# Nanobody variants against the CheY-P phosphatase CheX

The target is bacterial CheX: MKAEYINPFVSAAIDVFSTMLQCELTRGKLTIGNGAQPTMDISGVIGLSGRATGTVVLSLDRAVALSATEILLSQKCDSIDGDVIDAVGELTNMVAGRAKAGLEHLAMSLALPTVITGKNHVISFGSATQTLAIPFTCEWGGAVLEVGLVESPEVAAESMLAGAGATA

The starting nanobody, numbered sequentially like the target: QVQLVESGGGLVQAGGSLRLSCGASGTISSFNIMGWYRQASGKQRELVASITKSGRTKYADSVKGRFTISRDNAKNTVYLQMNSLKPEDTAVYYCKATLFNSYGMYDYWGQGTQVTVSS

Predicted starting complex, target first:
């Protein structure tokens, strides 16, 4: 994955938390990922497809997920339930959607989000996909954004013989 | 374009019951929150009850134990069962629905239905 492709996702995460949750994320050190191995409690997973394919994973501490859901629904949240799962899915969708707008040349579409719960769960990308991960902190706790994005191998493999001709 | 349509309002004697309904058209998306607000003459609009997609509920203290909110996610419809009605429940009742998507949070309001409780 090109390192520059993570920047729209980082900007989108900060923007979504600030505008939707009134919560300021502080970014930490970018790392090369191979699936998050944190003590996170809930993750939103969303696929991207188009001129590039990939996966976005937004992982949240329990406290972050509960506090975010409480803001979005204007209701107290004290357990991870269907509302919290749905809110994490929608936050992941918002992050991926805003990041996609900053990558219009890739003409990507979003899949429906999948949400994974459980202490110390591990989400692994395939070994052929290099990912980039960035941790965040905020007043409620920690979050991790992990992105693996690569140009479609079918387009790259076939287009060497076909030449140019597509419209922009 | 999303439209919310309330029904079930009317005139009822104190101690009576009414059931309000609110259906949505113009979208197939399931709303994250649906609820009821009311506005009595000369007062600010206030929350009566709300319900999330998974069934979490919130009630105003003045209606707790008398009113029950429910929803049908497949029909995008929210209901308010109002029992033991009092004259102070007289108001215009508004349906509200909230949707999250990639671009943000959107609120939708119905036009309201009158509830009048006579003594």
């Amino acid at each position: 994955m090109k390192a520059e492709y993570i920047n729209p996702f980082v900007s989108a995460a900060i923007d979504v938390f600030s505008t939707m949750l009134q919560c300021e994320l502080t970014r930490g050190k970018l790392t090369i990922g191979n699936g998050a191995q944190p003590t996170m409690d809930i993750s939103g997973v969303i696929g991207l497809s188009g001129r590039a394919t990939g996966t976005v994973v937004l992982s949240l501490d329990r406290a972050v997920a509960l506090s975010a859901t409480e803001i979005l629904l204007s209701q107290k949240c004290d357990s991870i339930d269907g509302d919290v799962i749905d809110a994490v899915g929608e936050l992941t969708n918002m992050v991926a959607g805003r990041a996609k707008a900053g990558l219009e040349h890739l003409a990507m579409s979003l899949a429906l989000p999948t949400v994974i719960t459980g202490k110390n769960h591990v989400i692994s990308f395939g070994s052929a996909t290099q990912t980039l991960a960035i941790p965040f902190t905020c007043e409620w706790g920690g979050a991790v954004l992990e992105v693996g994005l690569v140009e479609s191998p079918e387009v790259a493999a076939e287009s060497m013989l076909a030449g140019a001709g597509a419209t922009a | 374009q999303v439209q919310l349509v309330e029904s079930g309002g009317g005139l009822v004697q104190a101690g009576g019951s009414l059931r309000l309904s609110c259906g949505a058209s113009g979208t197939i998306s399931s709303f994250n929150i649906m609820g009821w607000y009311r506005q009595a003459s000369g007062k600010q609009r206030e929350l009566v009850a709300s319900i999330t997609k998974s069934g979490r509920t919130k009630y105003a203290d003045s209606v707790k134990g008398r009113f029950t909110i429910s929803r049908d996610n497949a029909k995008n419809t929210v209901y308010l069962q109002m029992n033991s009605l009092k004259p102070e429940d007289t108001a215009v009742y508004y349906c509200k629905a909230t949707l999250f998507n990639s671009y943000g949070m959107y609120d939708y309001w119905g036009q309201g239905t009158q509830v009048t409780v006579s003594s």

All structures and binding outcomes here are computed, and none has been tested by experiment.

## T57P

The binder's Thr57, in CDR2, only grazes the target's Gln75. With proline there, predicted binding is about the same, and the starting design remains the baseline. Proline keeps that marginal contact, and although neighbouring Arg56 stops packing on the target's Cys77, no clear cost follows.

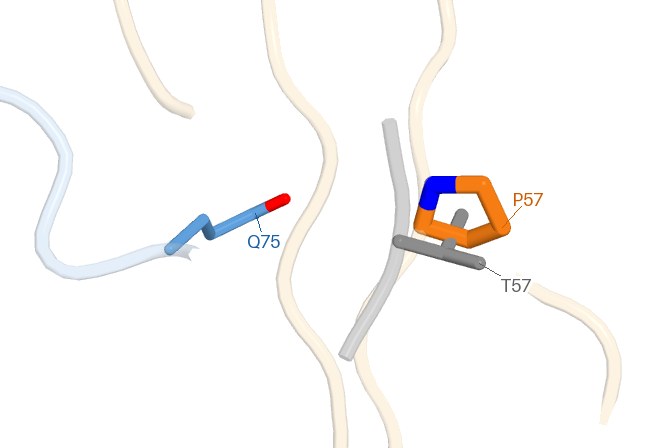
T57P beside the target's Gln75, with the old side chain gray, the new one orange and target residues blue. Dashes in these pictures mark polar contacts in a single prediction; the discussion ignores those that don't recur across predictions.

## Y103L

Tyr103, in the binder's CDR3, has no lasting contact with CheX. Leucine makes no appreciable difference to the prediction and is not kept. It does not engage the target either, which probably explains why the aromatic ring is dispensable.

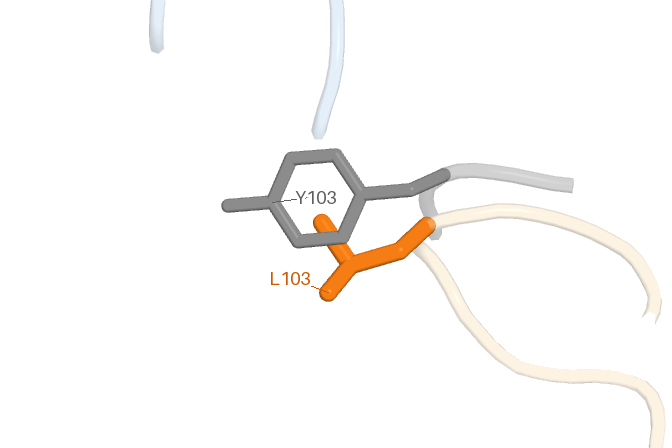
Y103L, with no target residue near enough to draw.

## F100N

Phe100, in CDR3, rests against the target's helical residues Leu72, Leu73 and Glu90. Asparagine is expected to hurt severely and is rejected. The variant has no reliable modelled placement, plausibly because a small polar amide cannot cover the leucines as a hydrophobic ring does.

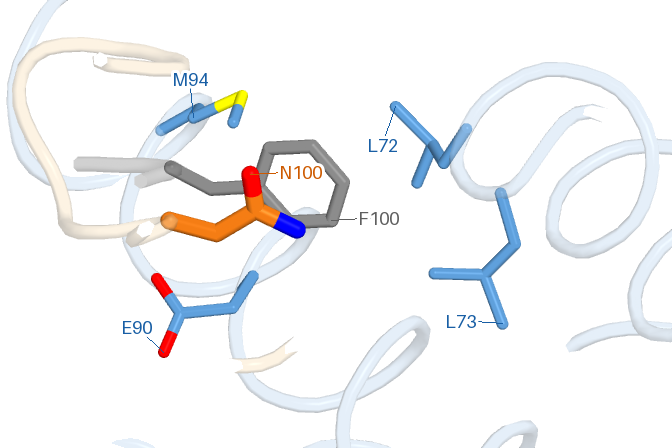
F100N with the target's Leu72, Leu73, Glu90 and Met94.

## F100H

Histidine now replaces the same phenylalanine on the target's Leu72, Leu73 and Glu90. Predicted binding is weaker, so Phe100 stays. Again the binding arrangement is uncertain. Histidine's ring is smaller and more polar, suggesting that aromatic character alone does not satisfy this patch.

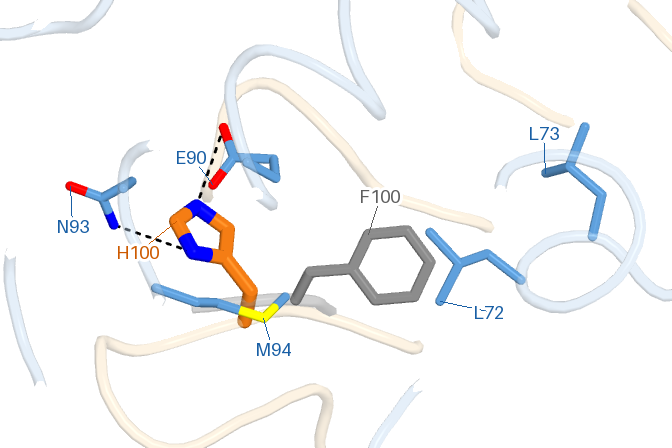
F100H with the target's Leu72, Leu73, Glu90, Asn93 and Met94.

## I33V and F100L

Ile33, in CDR1, leans on the target's Leu73, which Phe100 also touches along with Leu72 and Glu90. Shrinking both brings a predicted gain, and this variant becomes the baseline. Val33 still meets Leu73, while Leu100 keeps Leu72 and Glu90 but gives up Leu73. Smaller hydrophobic groups may fit together more comfortably here, though neither edit can be credited separately.

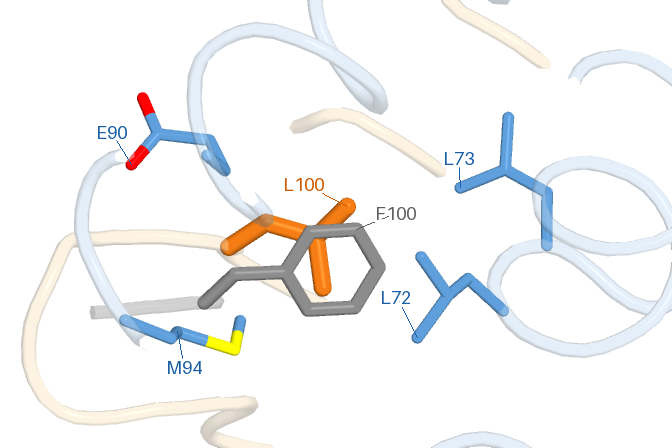
F100L with the target's Leu72, Leu73, Glu90 and Met94.

## S54T

Ser54, in CDR2, sits against the target's Asp83 and hydrogen-bonds to it through both backbone and side chain. Threonine weakens predicted binding and is dropped. It holds no stable target contact, and the binder's Arg56 loses its bond to the backbone of the target's Ser79. Branching so close to the main chain may crowd this part of the loop.

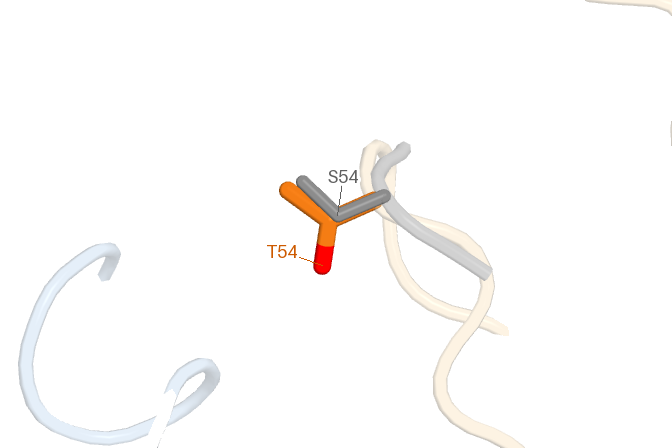
S54T, with the old binder laid onto the new pose and no target residue near enough to draw.

## S50R

The CDR2 residue Ser50 hydrogen-bonds to the target's Gln75. Arginine causes a large predicted loss, leaving the baseline unchanged. No convincing complex emerges, perhaps because the long, charged side chain has too little room beside the Gln75 loop.

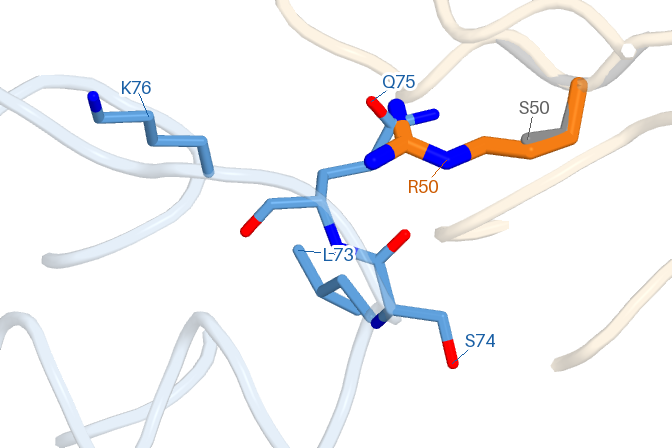
S50R laid onto the earlier design's pose, with the target's Leu73, Ser74, Gln75 and Lys76.

## T52R and R56E

In CDR2, Thr52 touches the target's Leu73, Gln75 and Asp83, hydrogen-bonding to the last. Arg56 forms salt bridges with the target's Asp81 and Asp83, lies against Cys77 and bonds to the backbone of Lys76 and Ser79. Predicted binding is far weaker with the pair, which is discarded.

The binder's placement becomes uncertain. Glutamate would face two like charges, and arginine may be too bulky for position 52, but their contributions cannot be separated.

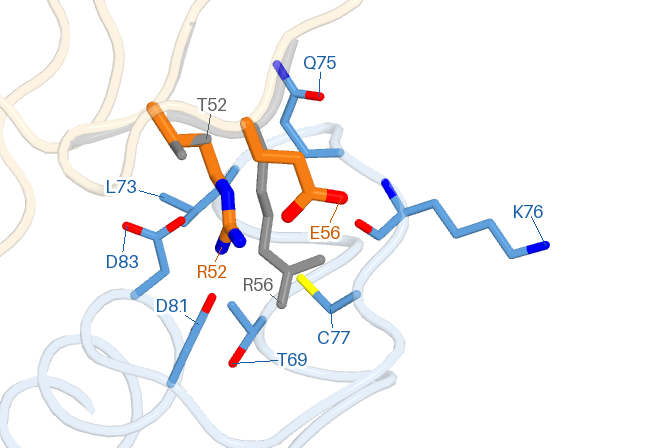
R56E and T52R laid onto the earlier design's pose, with target residues including Gln75, Lys76, Cys77, Asp81 and Asp83.

## T57N and G104S

Thr57 skims the target's Gln75, while Gly104 in CDR3 brushes its Met20 and Met94. Together the edits are expected to hurt, and neither is retained. Both new residues keep those faint contacts, and the binder's Lys58 even gains a bond to the backbone of the target's Ser74. The contacts do not explain the loss.

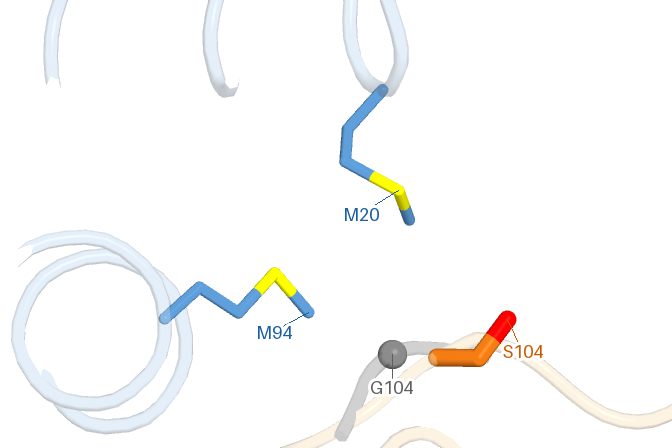
G104S with the target's Met20 and Met94.

## N32L

Asn32, in CDR1, just reaches the target's Leu73 and Asp86. Leucine yields a predicted loss, so asparagine stays. Leu32 does pack on the target's Leu72 and Leu73, and Lys58 gains contact with its Gln75. However, Thr52 leaves Gln75, and Ser54 loses its packing and one hydrogen bond with the target's Asp83. The added hydrophobic contact seems to come at the expense of CDR2's fit.

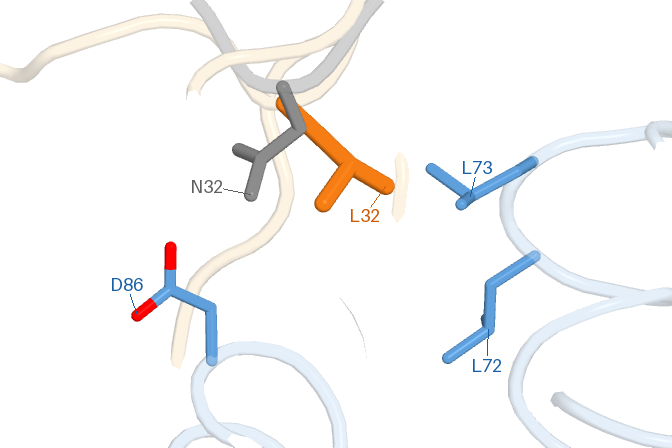
N32L with the target's Leu72, Leu73 and Asp86.

## S50A and S54N

These edits replace the CDR2 serines that bond to the target's Gln75 and Asp83, respectively. The prediction hardly moves, and the baseline stands. Ala50 only brushes Gln75, while Asn54 packs on the target's Gly82 and Asp83 and still bonds to Asp83 through its own backbone. Neither serine hydroxyl appears essential, although one edit could be offsetting the other.

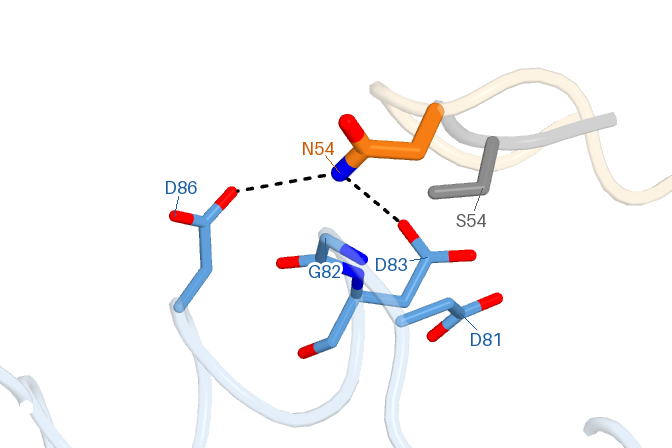
S54N with the target's Asp81, Gly82, Asp83 and Asp86.

## T52R and T57P

Thr52 nestles among the target's Leu73, Gln75 and Asp83, with a hydrogen bond to Asp83, while Thr57 lightly touches Gln75. This combination gives weaker predicted binding and is set aside.

Arg52 forms salt bridges with the target's Asp81 and Asp83 but leaves Leu73, and Pro57 has no persistent contact. Meanwhile Ser54 loses part of its hold on Asp83, and Arg56 its bond to the backbone of the target's Lys76. Since proline alone was neutral in the starting design, arginine is the likelier cause, perhaps by disturbing its neighbours.

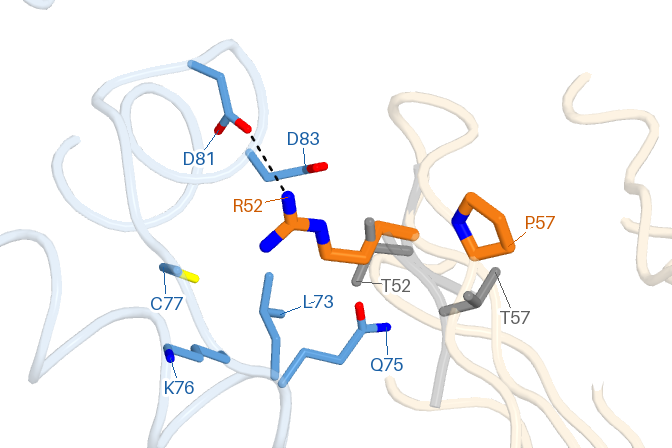
T52R and T57P with target residues including Leu73, Gln75, Asp81 and Asp83.

## T57V

Valine replaces Thr57, at the fringe of the target's Gln75, exchanging a hydroxyl for a methyl. Predicted binding is essentially unchanged, and threonine is retained. The same glancing contact persists, suggesting that the hydroxyl contributes little.

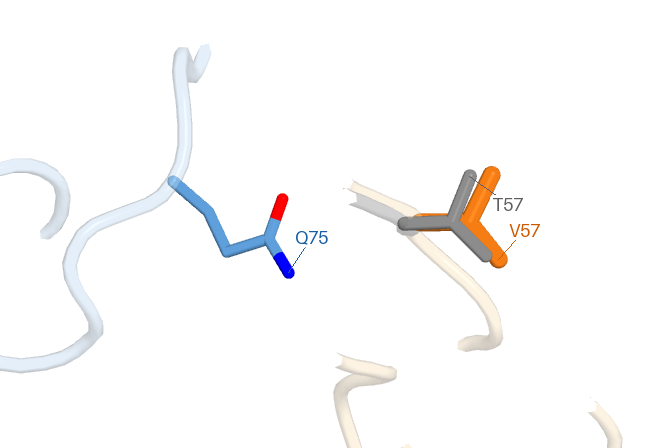
T57V with the target's Gln75.

## M105K

Met105, in CDR3, makes only faint contact with the target's Met20 and Leu72. Lysine is expected to help and joins Val33 and Leu100 in the new baseline. It hydrogen-bonds to the backbone of the target's Leu72. Carbonyls near a helix end often lack partners, so a long side chain with a positive tip probably suits this spot.

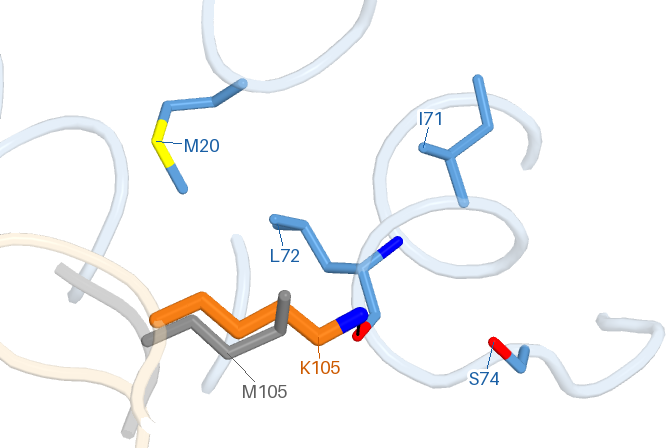
M105K with the target's Met20, Ile71, Leu72 and Ser74.

## V33L and L100F

Val33 contacts the target's Leu73, and Leu100 now lies against its Leu72, Ala87 and Glu90. Enlarging both makes predicted binding weaker, so the smaller pair stays. Leu33 still meets Leu73, while Phe100 touches Leu72, Leu73 and Glu90 but not Ala87. This is consistent with limited room around Leu73, though again the two positions change together.

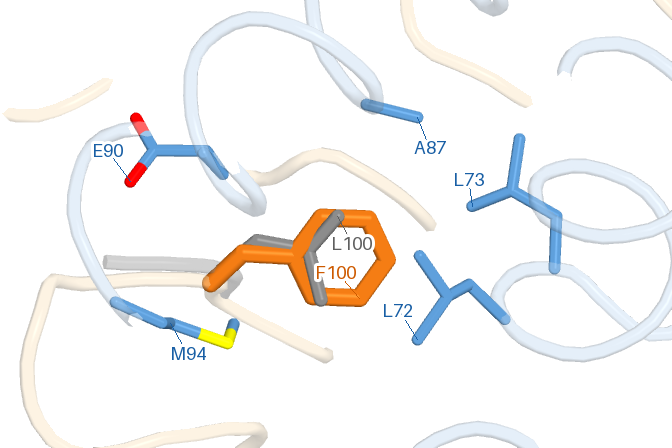
L100F with the target's Leu72, Leu73, Ala87, Glu90 and Met94.

## T52M and S102H

In this baseline Thr52 packs on the target's Gln75 and Asp83 and hydrogen-bonds to Asp83, while Ser102 in CDR3 touches its Asn93. The predicted loss is large, and both edits are abandoned.

Packing actually spreads, with Met52 reaching the target's Leu73, His102 its Leu110 and Leu100 its Met94. Yet position 52 no longer bonds to Asp83, and Arg56 loses both a salt bridge to the target's Asp78 and a bond to its Ser79 backbone. These polar losses probably outweigh the extra packing, but neither edit is tested alone.

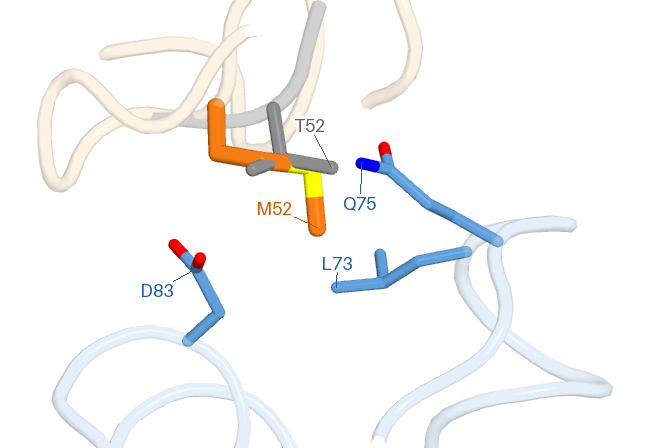
T52M with the target's Leu73, Gln75 and Asp83.

## L100S

Serine takes the place of Leu100, which covers the target's Leu72, Ala87 and Glu90. It is expected to hurt greatly, and leucine remains. The complex cannot be modelled with confidence, likely because a short polar side chain leaves this patch unfilled.

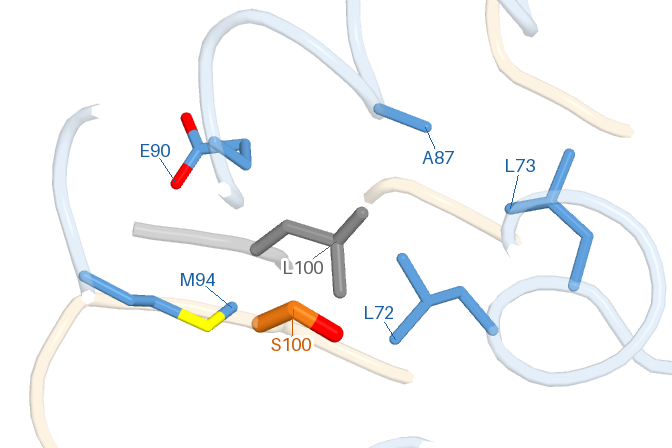
L100S with the target's Leu72, Leu73, Ala87, Glu90 and Met94.

## L100A

Alanine trims Leu100 to a methyl group at the same target patch of Leu72, Ala87 and Glu90. Predicted binding is much weaker, and the baseline holds. Here too no dependable arrangement is found, suggesting that the position needs bulk as well as hydrophobicity.

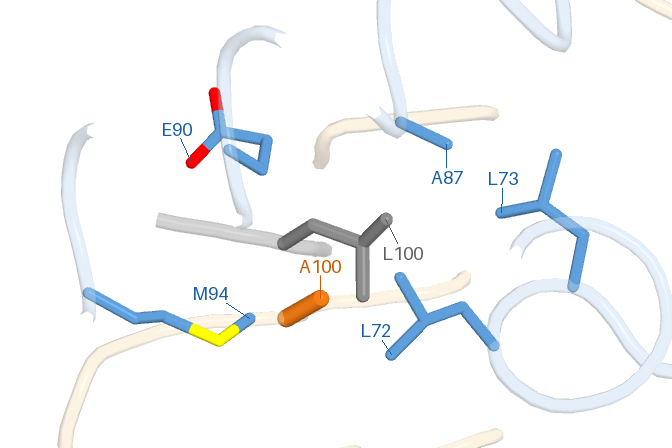
L100A with the target's Leu72, Leu73, Ala87, Glu90 and Met94.

## The resulting design and what CheX favors

The best design overall carries I33V, F100L and M105K. Its predicted binding is far stronger than that of the start, with moderate confidence in the modelled interface.

Its sequence is: QVQLVESGGGLVQAGGSLRLSCGASGTISSFNVMGWYRQASGKQRELVASITKSGRTKYADSVKGRFTISRDNAKNTVYLQMNSLKPEDTAVYYCKATLLNSYGKYDYWGQGTQVTVSS

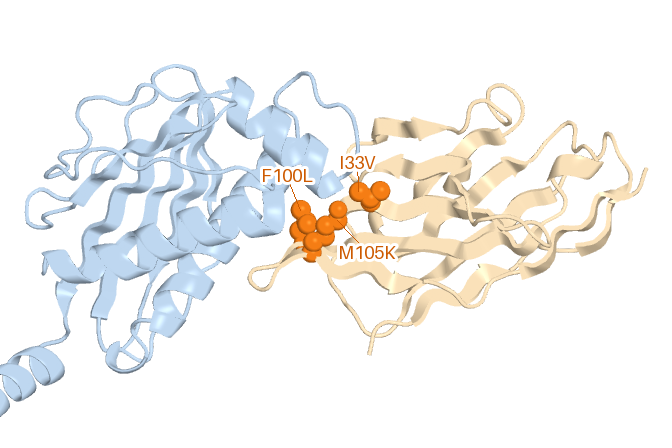
The final complex, with the target pale blue, the binder pale orange and side chains that differ from the start as orange spheres.

The predictions favor a substantial hydrophobic side chain at binder position 100, against the target's Leu72, Ala87 and Glu90. The preferred pairing is leucine there with a compact valine at 33 on the target's Leu73. Lysine at 105 adds a hydrogen bond to the Leu72 backbone.

CDR2 carries the polar half of the modelled interface. Arg56 engages the target's Asp78, Asp81 and Asp83 and the nearby loop backbone, Lys53 pairs with its Asp86, and the small hydroxyl residues Thr52 and Ser54 bond to Asp83. Position 50 does best kept small beside the target's Gln75. Proline or valine at 57 and leucine at 103 make little difference.

The predictions argue against small or polar residues at 100, arginine at 50, threonine at 54 and leucine at 32. On evidence from paired edits only, they also disfavor long side chains at 52 and a negative charge at 56. New packing or salt bridges bring no predicted benefit in these variants when they come at the cost of CDR2's existing bonds to Asp83 and the adjoining target loop.